The target is a bacterial CHAD domain-containing protein.

Target sequence: MSIKIQISPGELIDKFTILDIKLNRIKEKGKNQNIRKEHKILKRQIEKNLPKSKRLSALISKLKIINKALWDIEDQIRVCERKQDFEKKFIKLARSVYQKNDLRSSYKREINKLLGSEIIEEKSYESYS

Starting nanobody (VHH), numbered sequentially along the chain: QVQLQESGGGLVQPGGSLRLSCAASGRTEGLYAMGWFRQAPGKGREFVASIRSLFGITDYTDSVKGRFTISRDNAKNTMYLQMNNLKPEDTATYYCARGDLLTGKRRPEDYDHWGQGTQVTVSS

Co-folded model of the target and the binder:
Amino acid sequence: MSIKIQISPGELIDKFTILDIKLNRIKEKGKNQNIRKEHKILKRQIEKNLPKSKRLSALISKLKIINKALWDIEDQIRVCERKQDFEKKFIKLARSVYQKNDLRSSYKREINKLLGSEIIEEKSYESYS
Amino acid sequence: QVQLQESGGGLVQPGGSLRLSCAASGRTEGLYAMGWFRQAPGKGREFVASIRSLFGITDYTDSVKGRFTISRDNAKNTMYLQMNNLKPEDTATYYCARGDLLTGKRRPEDYDHWGQGTQVTVSS
Repeated sequence: MSIKIQISPGELIDKFTILDIKLNRIKEKGKNQNIRKEHKILKRQIEKNLPKSKRLSALISKLKIINKALWDIEDQIRVCERKQDFEKKFIKLARSVYQKNDLRSSYKREINKLLGSEIIEEKSYESYS
Repeated sequence: QVQLQESGGGLVQPGGSLRLSCAASGRTEGLYAMGWFRQAPGKGREFVASIRSLFGITDYTDSVKGRFTISRDNAKNTMYLQMNNLKPEDTATYYCARGDLLTGKRRPEDYDHWGQGTQVTVSS
């Protein structure tokens, strides 16, 4: 049994850009085949359900760039963990990961706003906390 | 702030399967790692598997590779551990845990929040 749930266009596009990165970075054959299958499904959903515009394309590009940067930061964090090196490089990575994740969230919110999504991202960006 | 609750444990014959769930509530957003640890009587907590929030990158201890699968459902704030081909040595109390993405993934001290545990017993 599969379950269908509503997903914001920002979340959908974010997931797609992450799958695109994984497809290029994860070489293990079984995992890569699964990634390719999901990537194809999401690509179809995007083409079917989302209008094309120059502004949307720019936001998707920005989101992909920021997700690539975050992937590289997570790789470098793993290196620091293996070496038990939590000094200057780790501090730099720590500052960067949170800043870039805020940008990622901002781009998702802009995609939702551009495409008129009413729901999910509003809770994620509420200014109190 | 974050509360974790495990479920899905039980008694199973060797070769059987169980799926553990870890439901998170409270302040669940942000960058984190989640993991499963297990503890047999008289032993320390042993790392089983982890998943990082950024991109779902997983890690497994060698003795469970190919048999166990960690996954997450972001919409439900729930982490899962699918355990297949269970062996008597998998008998333990299983704990889910959550820690900051930046500080760890394999050591118990890298995790800040813990569930109460669920018992898995593999016996003929």

Nothing here comes from a binding experiment; every structure and every effect is a computed prediction.

The first mutant is I57->R in CDR2, where the isoleucine rests against the target's R78. Predicted affinity rises sharply. The arginine forms salt bridges with the target's E74 and D75, lies against W71 and hydrogen bonds to its backbone. Reaching this acidic patch probably outweighs the cost of putting a positive charge near R78. The mutant becomes the template.

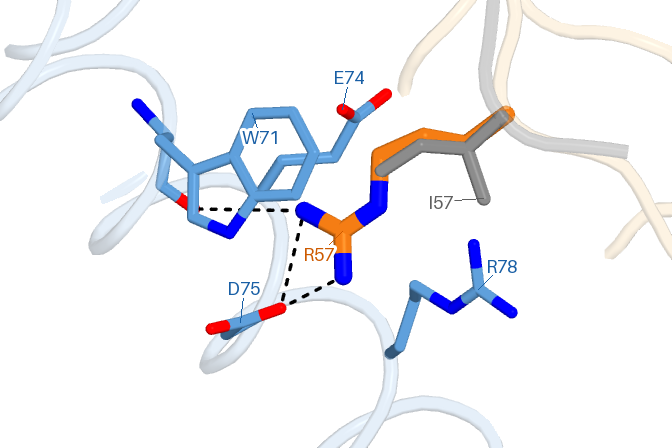
I57->R beside the target's W71, E74, D75 and R78, with the old side chain in gray, the new one in orange and target residues in blue. These views use one predicted model apiece and draw its polar contacts as dashes; the text follows the consensus of the predictions, so the two can differ.

Next is L54->N/F55->W/R57->H, all in CDR2. In the template, L54 touches the target's L70 and E74, while F55 sits among I18, N67, L70 and W71 and makes a backbone hydrogen bond to K22. R57 holds the salt bridges just described. This mutant comes out far behind in the prediction, with no reliable placement on the target. Losing a hydrophobic side chain, enlarging the ring and giving up the arginine could each contribute.

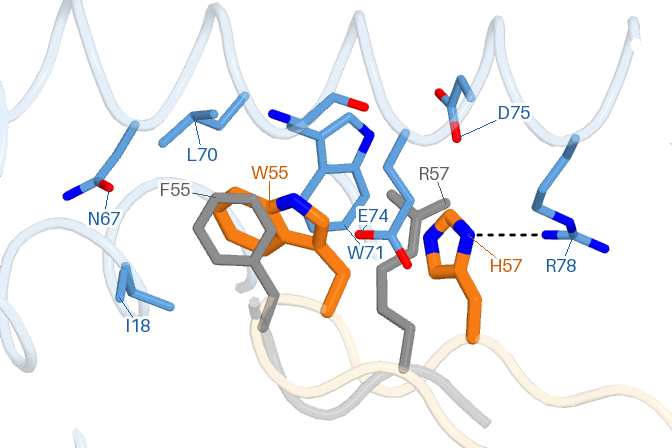
F55->W and R57->H, shown with the target's I18, L70, W71, E74 and D75.

R52->D/F55->D/R57->Y changes the same two residues at 55 and 57, along with R52, which pairs with the target's E81 and lies close to R78. The combination is computed to be strongly unfavorable, and the binding mode is left uncertain. Plausibly, trading two arginines and a phenylalanine for two acids and a tyrosine suits neither the acidic patch nor the hydrophobic one, though the individual effects cannot be separated.

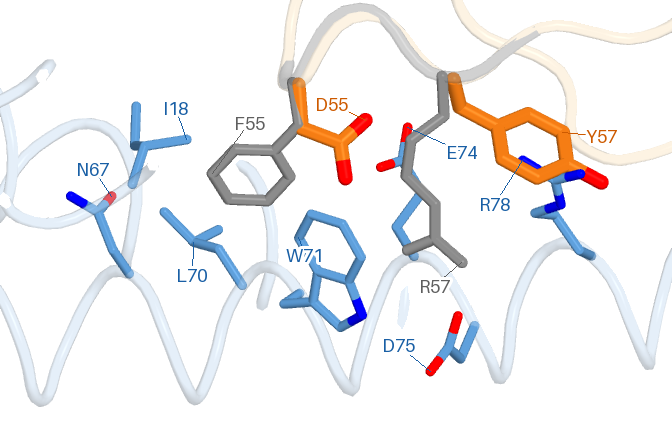
F55->D and R57->Y overlaid on the template's pose, near the target's I18, L70, W71, E74 and D75.

F55->K alters only the ring that nestles against the target's I18, N67, L70 and W71. The mutant is expected to be a much weaker binder. There is no trustworthy complex to inspect, but a flexible, charged lysine is presumably a poor substitute for a flat hydrophobic group on this largely nonpolar surface.

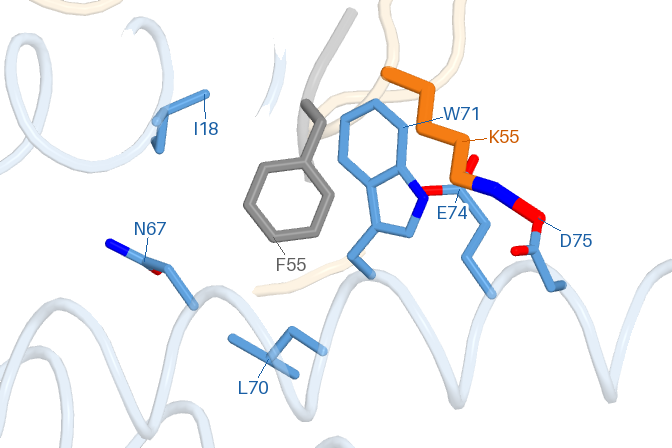
F55->K with the target's I18, N67, L70 and W71 around it.

In F55->Y/R57->Y/T58->V, the same ring gains a hydroxyl, the arginine paired with the target's E74 and D75 becomes aromatic, and a threonine that only grazes R78 becomes valine. Predicted affinity falls steeply, and the nanobody has no well-defined position. Losing the salt bridges could be enough to explain this, so the mutant says little about tyrosine at 55 by itself.

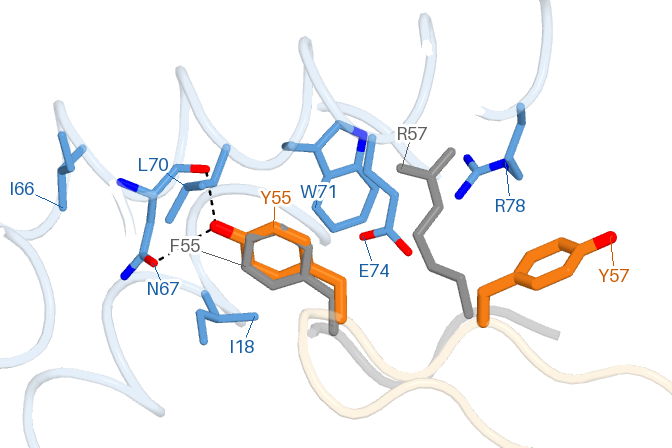
F55->Y and R57->Y next to the target's I18, L70, W71, E74 and R78.

Over in CDR1, L31->G removes a side chain that leans on the target's Y98 and N101. The mutation is predicted to be deleterious. Glycine keeps only a faint contact with N101, and although the binder's F55 picks up E74, that apparently does not compensate. The leucine seems to supply useful packing, and glycine may also loosen the loop.

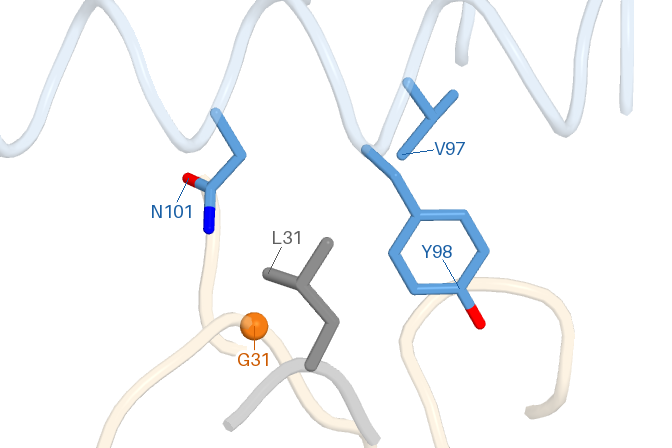
L31->G opposite the target's V97, Y98 and N101.

L102->Y is in CDR3, at a leucine that contacts the target's I77 and A94. This one comes out behind the template in the prediction. The nanobody binds in a different arrangement, with the tyrosine against the target's S57 and I60. A likely reading is that the larger, more polar ring does not fit where the leucine sits.

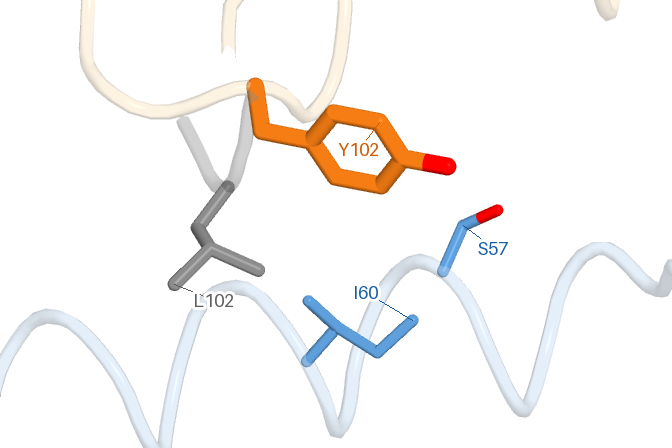
L102->Y with the target's S57 and I60, the template superimposed on the mutant's pose.

Back in CDR2, L54->K puts a positive charge in place of the leucine touching the target's L70 and E74. The change is computed to be highly unfavorable, and no dependable pose emerges. One might expect E74 to welcome a lysine, but the leucine's hydrophobic fit against L70 probably matters more.

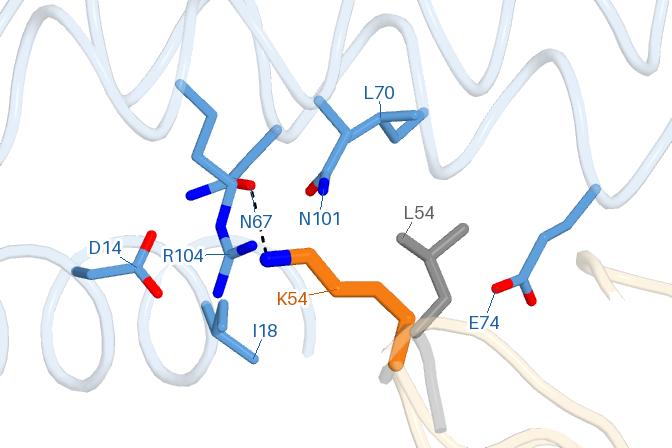
L54->K among the target's I18, L70, E74, N101 and R104.

K105->L replaces a CDR3 lysine that makes no consistent contact with the target. The mutant is expected to be a much stronger binder. The leucine settles against the target's E81 and F90, and the nanobody shifts. Its L54 exchanges E74 for I18, and F55 adds packing against I21 and K22, while L31 leaves Y98 and R52 loses its salt bridge to E81. The gain probably reflects a new hydrophobic contact at F90 together with this reseating. The template now carries I57->R/K105->L.

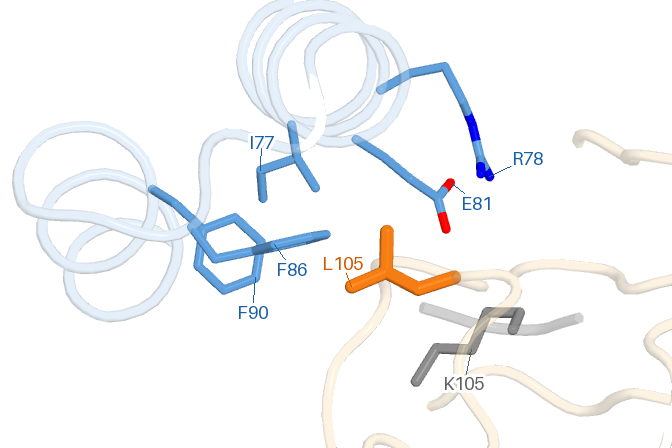
K105->L facing the target's I77, R78, E81, F86 and F90.

F55->L keeps the position hydrophobic but removes the ring, which in this template touches the target's I18, I21, K22, N67, L70, W71 and E74. Predicted affinity falls. Leucine still reaches I18, N67, L70 and W71, but loses the rest, including the backbone hydrogen bond to K22. The pose slides, and the binder's L54 trades I18 for E74 and N101. Hydrophobicity alone seems insufficient here, with the broader phenylalanine covering the patch better.

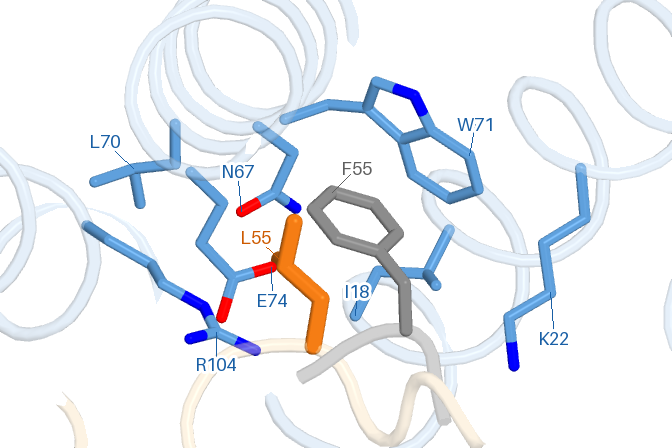
F55->L alongside the target's I18, K22, N67, L70 and W71.

A33->T/R52->G/D100->N makes one mutation in each CDR. A33 has no lasting target contact, R52 now forms a salt bridge with the target's E74 while sitting near R78, and D100 only brushes Y98. The set is predicted to be neutral. Neither T33 nor G52 engages the target, and N100 stays marginal. The target's R78 loses a salt bridge to the binder's D59 but gains a backbone hydrogen bond with T58, so gains and losses may simply cancel. The template stays as it is.

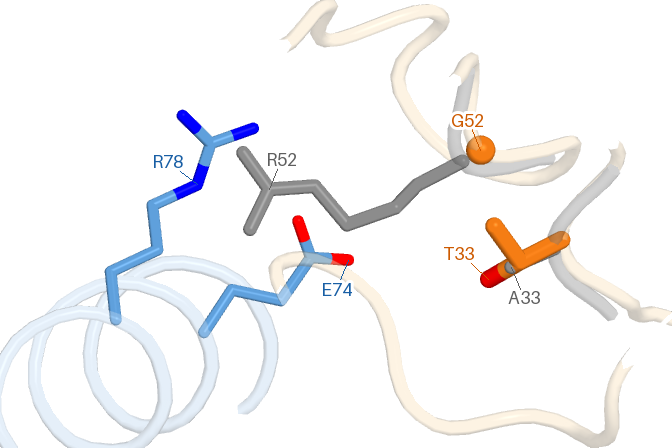
R52->G and A33->T, drawn with the target's E74 and R78.

L101->H changes a CDR3 leucine that lies against the target's Y98. Predicted affinity is essentially unchanged, and the mutation is not kept. Histidine makes the same contact with Y98, which suggests that this spot accepts a more polar side chain as readily as leucine.

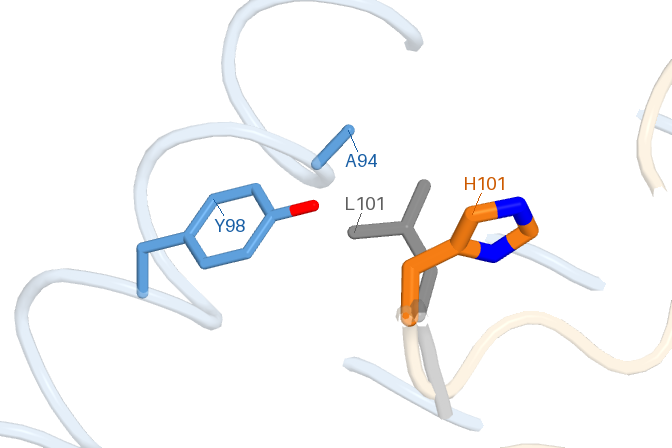
L101->H near the target's A94 and Y98.

F55->E substitutes an acid for the ring on the target's I18, L70 and W71 patch. In the prediction it lands far behind the template. The nanobody adopts another pose altogether, in which the glutamate makes only a glancing contact with the target's Y107. As with lysine, the likely trouble is a charge where the surface favors a nonpolar ring.

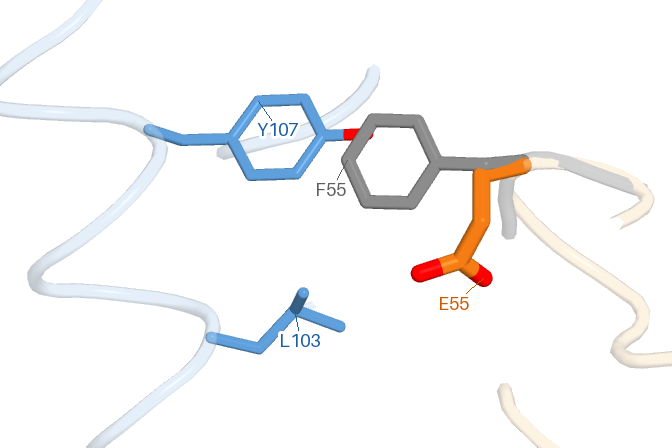
F55->E with the target's L103 and Y107, the template superimposed on the mutant's pose.

With L54->Y, an aromatic side chain replaces the leucine that now packs against the target's I18 and L70. The mutation is predicted to be strongly deleterious, and the complex cannot be modelled with confidence. Since lysine also fares badly, the site seems to prefer a compact nonpolar residue to a longer or bulkier one with a polar tip.

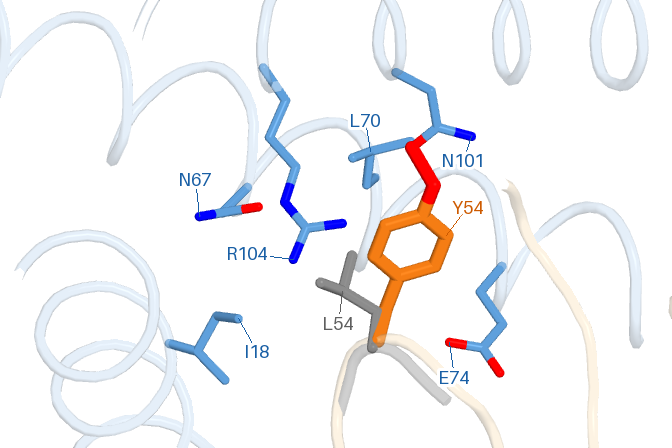
L54->Y surrounded by the target's I18, N67, L70, N101 and R104.

R52->G/D100->N/T103->S again removes the arginine paired with the target's E74 and the aspartate at the edge of Y98. It also trims CDR3's T103, which touches the target's I77 and makes a backbone hydrogen bond to R78. Predicted affinity rises. G52 and N100 make no steady contacts, while S103 lies against E74 and hydrogen bonds to it. The binder's L102 gains L70 and T58 gains a backbone hydrogen bond to R78, although F55 gives up packing on I21, K22 and N67.

The earlier mutant sharing R52->G/D100->N is predicted to be neutral, which points toward the serine, perhaps as a replacement partner for E74. That mutant also carries A33->T, however, so the serine's effect is not isolated. All three mutations join the template.

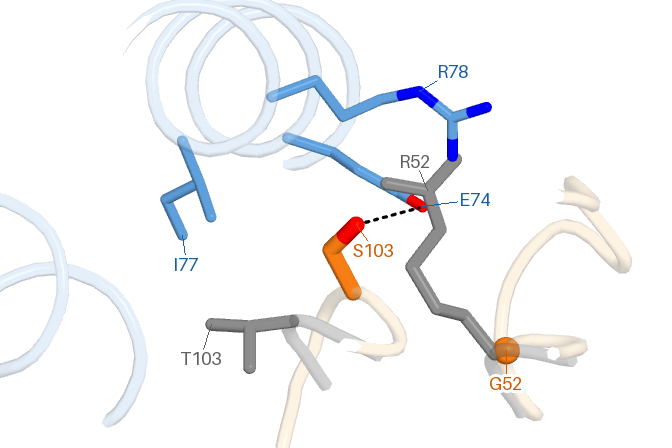
T103->S and R52->G by the target's E74, I77 and R78.

L54->Y/L105->P/R107->N changes three residues that pack on the target: L54 on I18 and L70, L105 on E81 and F90, and CDR3's R107 on F86. A much weaker binder is expected. The tyrosine touches the target's L70, N101 and R104 and hydrogen bonds to N101, but no longer reaches I18. P105 scarcely meets E81, and N107 has no stable partner. L54->Y is already computed to be unfavorable alone in the previous template, and losing the contacts with F90 and F86 may add to the cost.

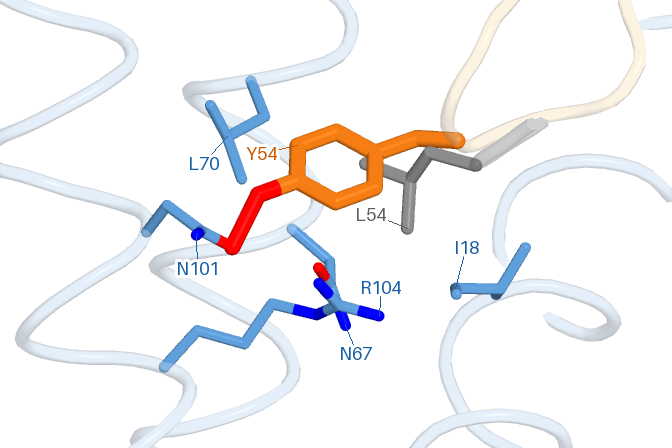
L54->Y with the target's I18, L70, N101 and R104 nearby.

R57->I/N100->E/S103->T restores two starting residues and adds an acid. In the template, R57 packs on the target's W71, E74 and R78 and forms a salt bridge with D75, N100 has no regular contact, and S103 hydrogen bonds to E74. The combination is computed to be very unfavorable. The nanobody moves, leaving I57 on the target's S53 and K54, E100 paired with K64 and K68, and T103 just skimming S57, A58 and S61. Losing the arginine is a plausible cause, given the first mutant, but the other mutations may contribute. New salt bridges evidently do not guarantee a better predicted complex.

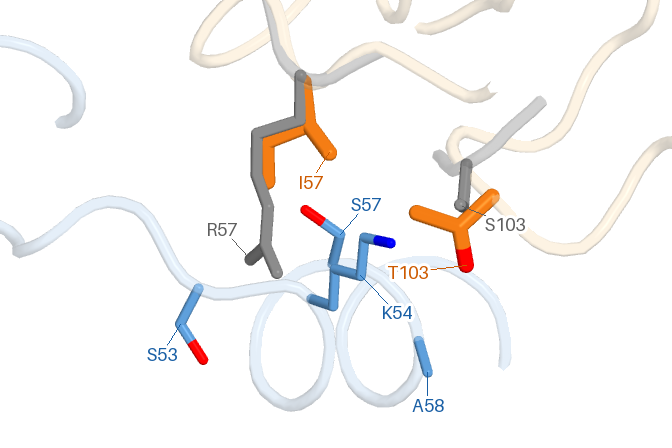
R57->I and S103->T with the target's S53, K54, S57 and A58, the template superimposed on the mutant's pose.

R57->D reverses the charge of the residue that lies along the target's W71 and pairs with D75. Predicted affinity drops sharply, and no convincing binding mode is found. An aspartate might complement the target's R78, but it is too short to reproduce the arginine's contacts and would probably be repelled by E74 and D75.

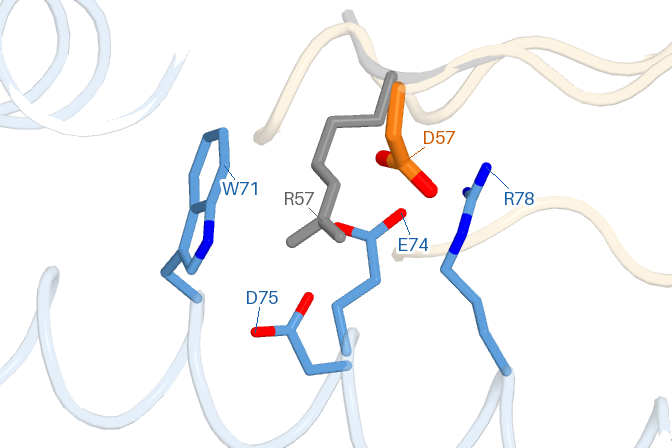
R57->D overlaid on the template's pose, beside the target's W71, E74, D75 and R78.

The best design overall carries R52->G/I57->R/D100->N/T103->S/K105->L. It has a confidently modelled interface and is expected to be a much stronger binder than the starting nanobody.

Its sequence is: QVQLQESGGGLVQPGGSLRLSCAASGRTEGLYAMGWFRQAPGKGREFVASIGSLFGRTDYTDSVKGRFTISRDNAKNTMYLQMNNLKPEDTATYYCARGNLLSGLRRPEDYDHWGQGTQVTVSS

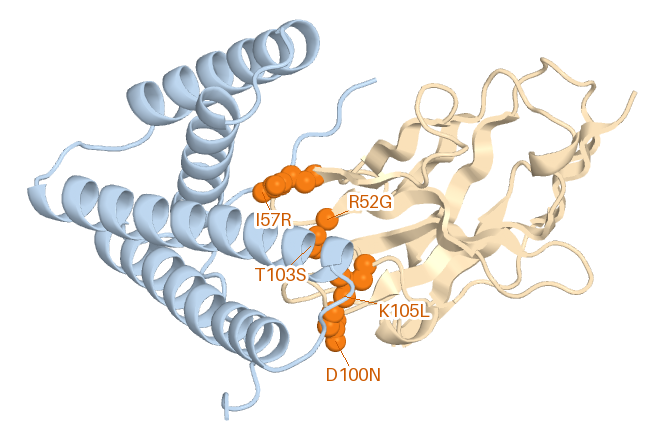
The whole final complex, with the target in pale blue, the binder in pale orange and the side chains that differ from the start as orange spheres.

For this target, the predictions favor hydrophobic contacts on both sides of a well-placed positive charge. In CDR2, that means leucine at 54 and phenylalanine at 55 to cover the target's I18, L70 and W71, and arginine at 57 to lie along W71 and reach the acidic E74 and D75. In CDR3, it means leucine at 102 against the target's L70, I73 and V97, and leucine at 105 against E81 and F90. The binder's L31 adds packing on the target's N101.

The evidence is thinner for serine at 103 as a partner for the target's E74, and for the binder's R107 on F86, because neither is tested alone. The binder's positions 52, 100 and 101 look more forgiving, with R52 dispensable in the combinations tried.

The predictions argue against a charge at 55, lysine or tyrosine at 54, and an acid or isoleucine at 57. Leucine at 55, tyrosine at 102 and glycine at 31 are also expected to weaken binding, though less severely.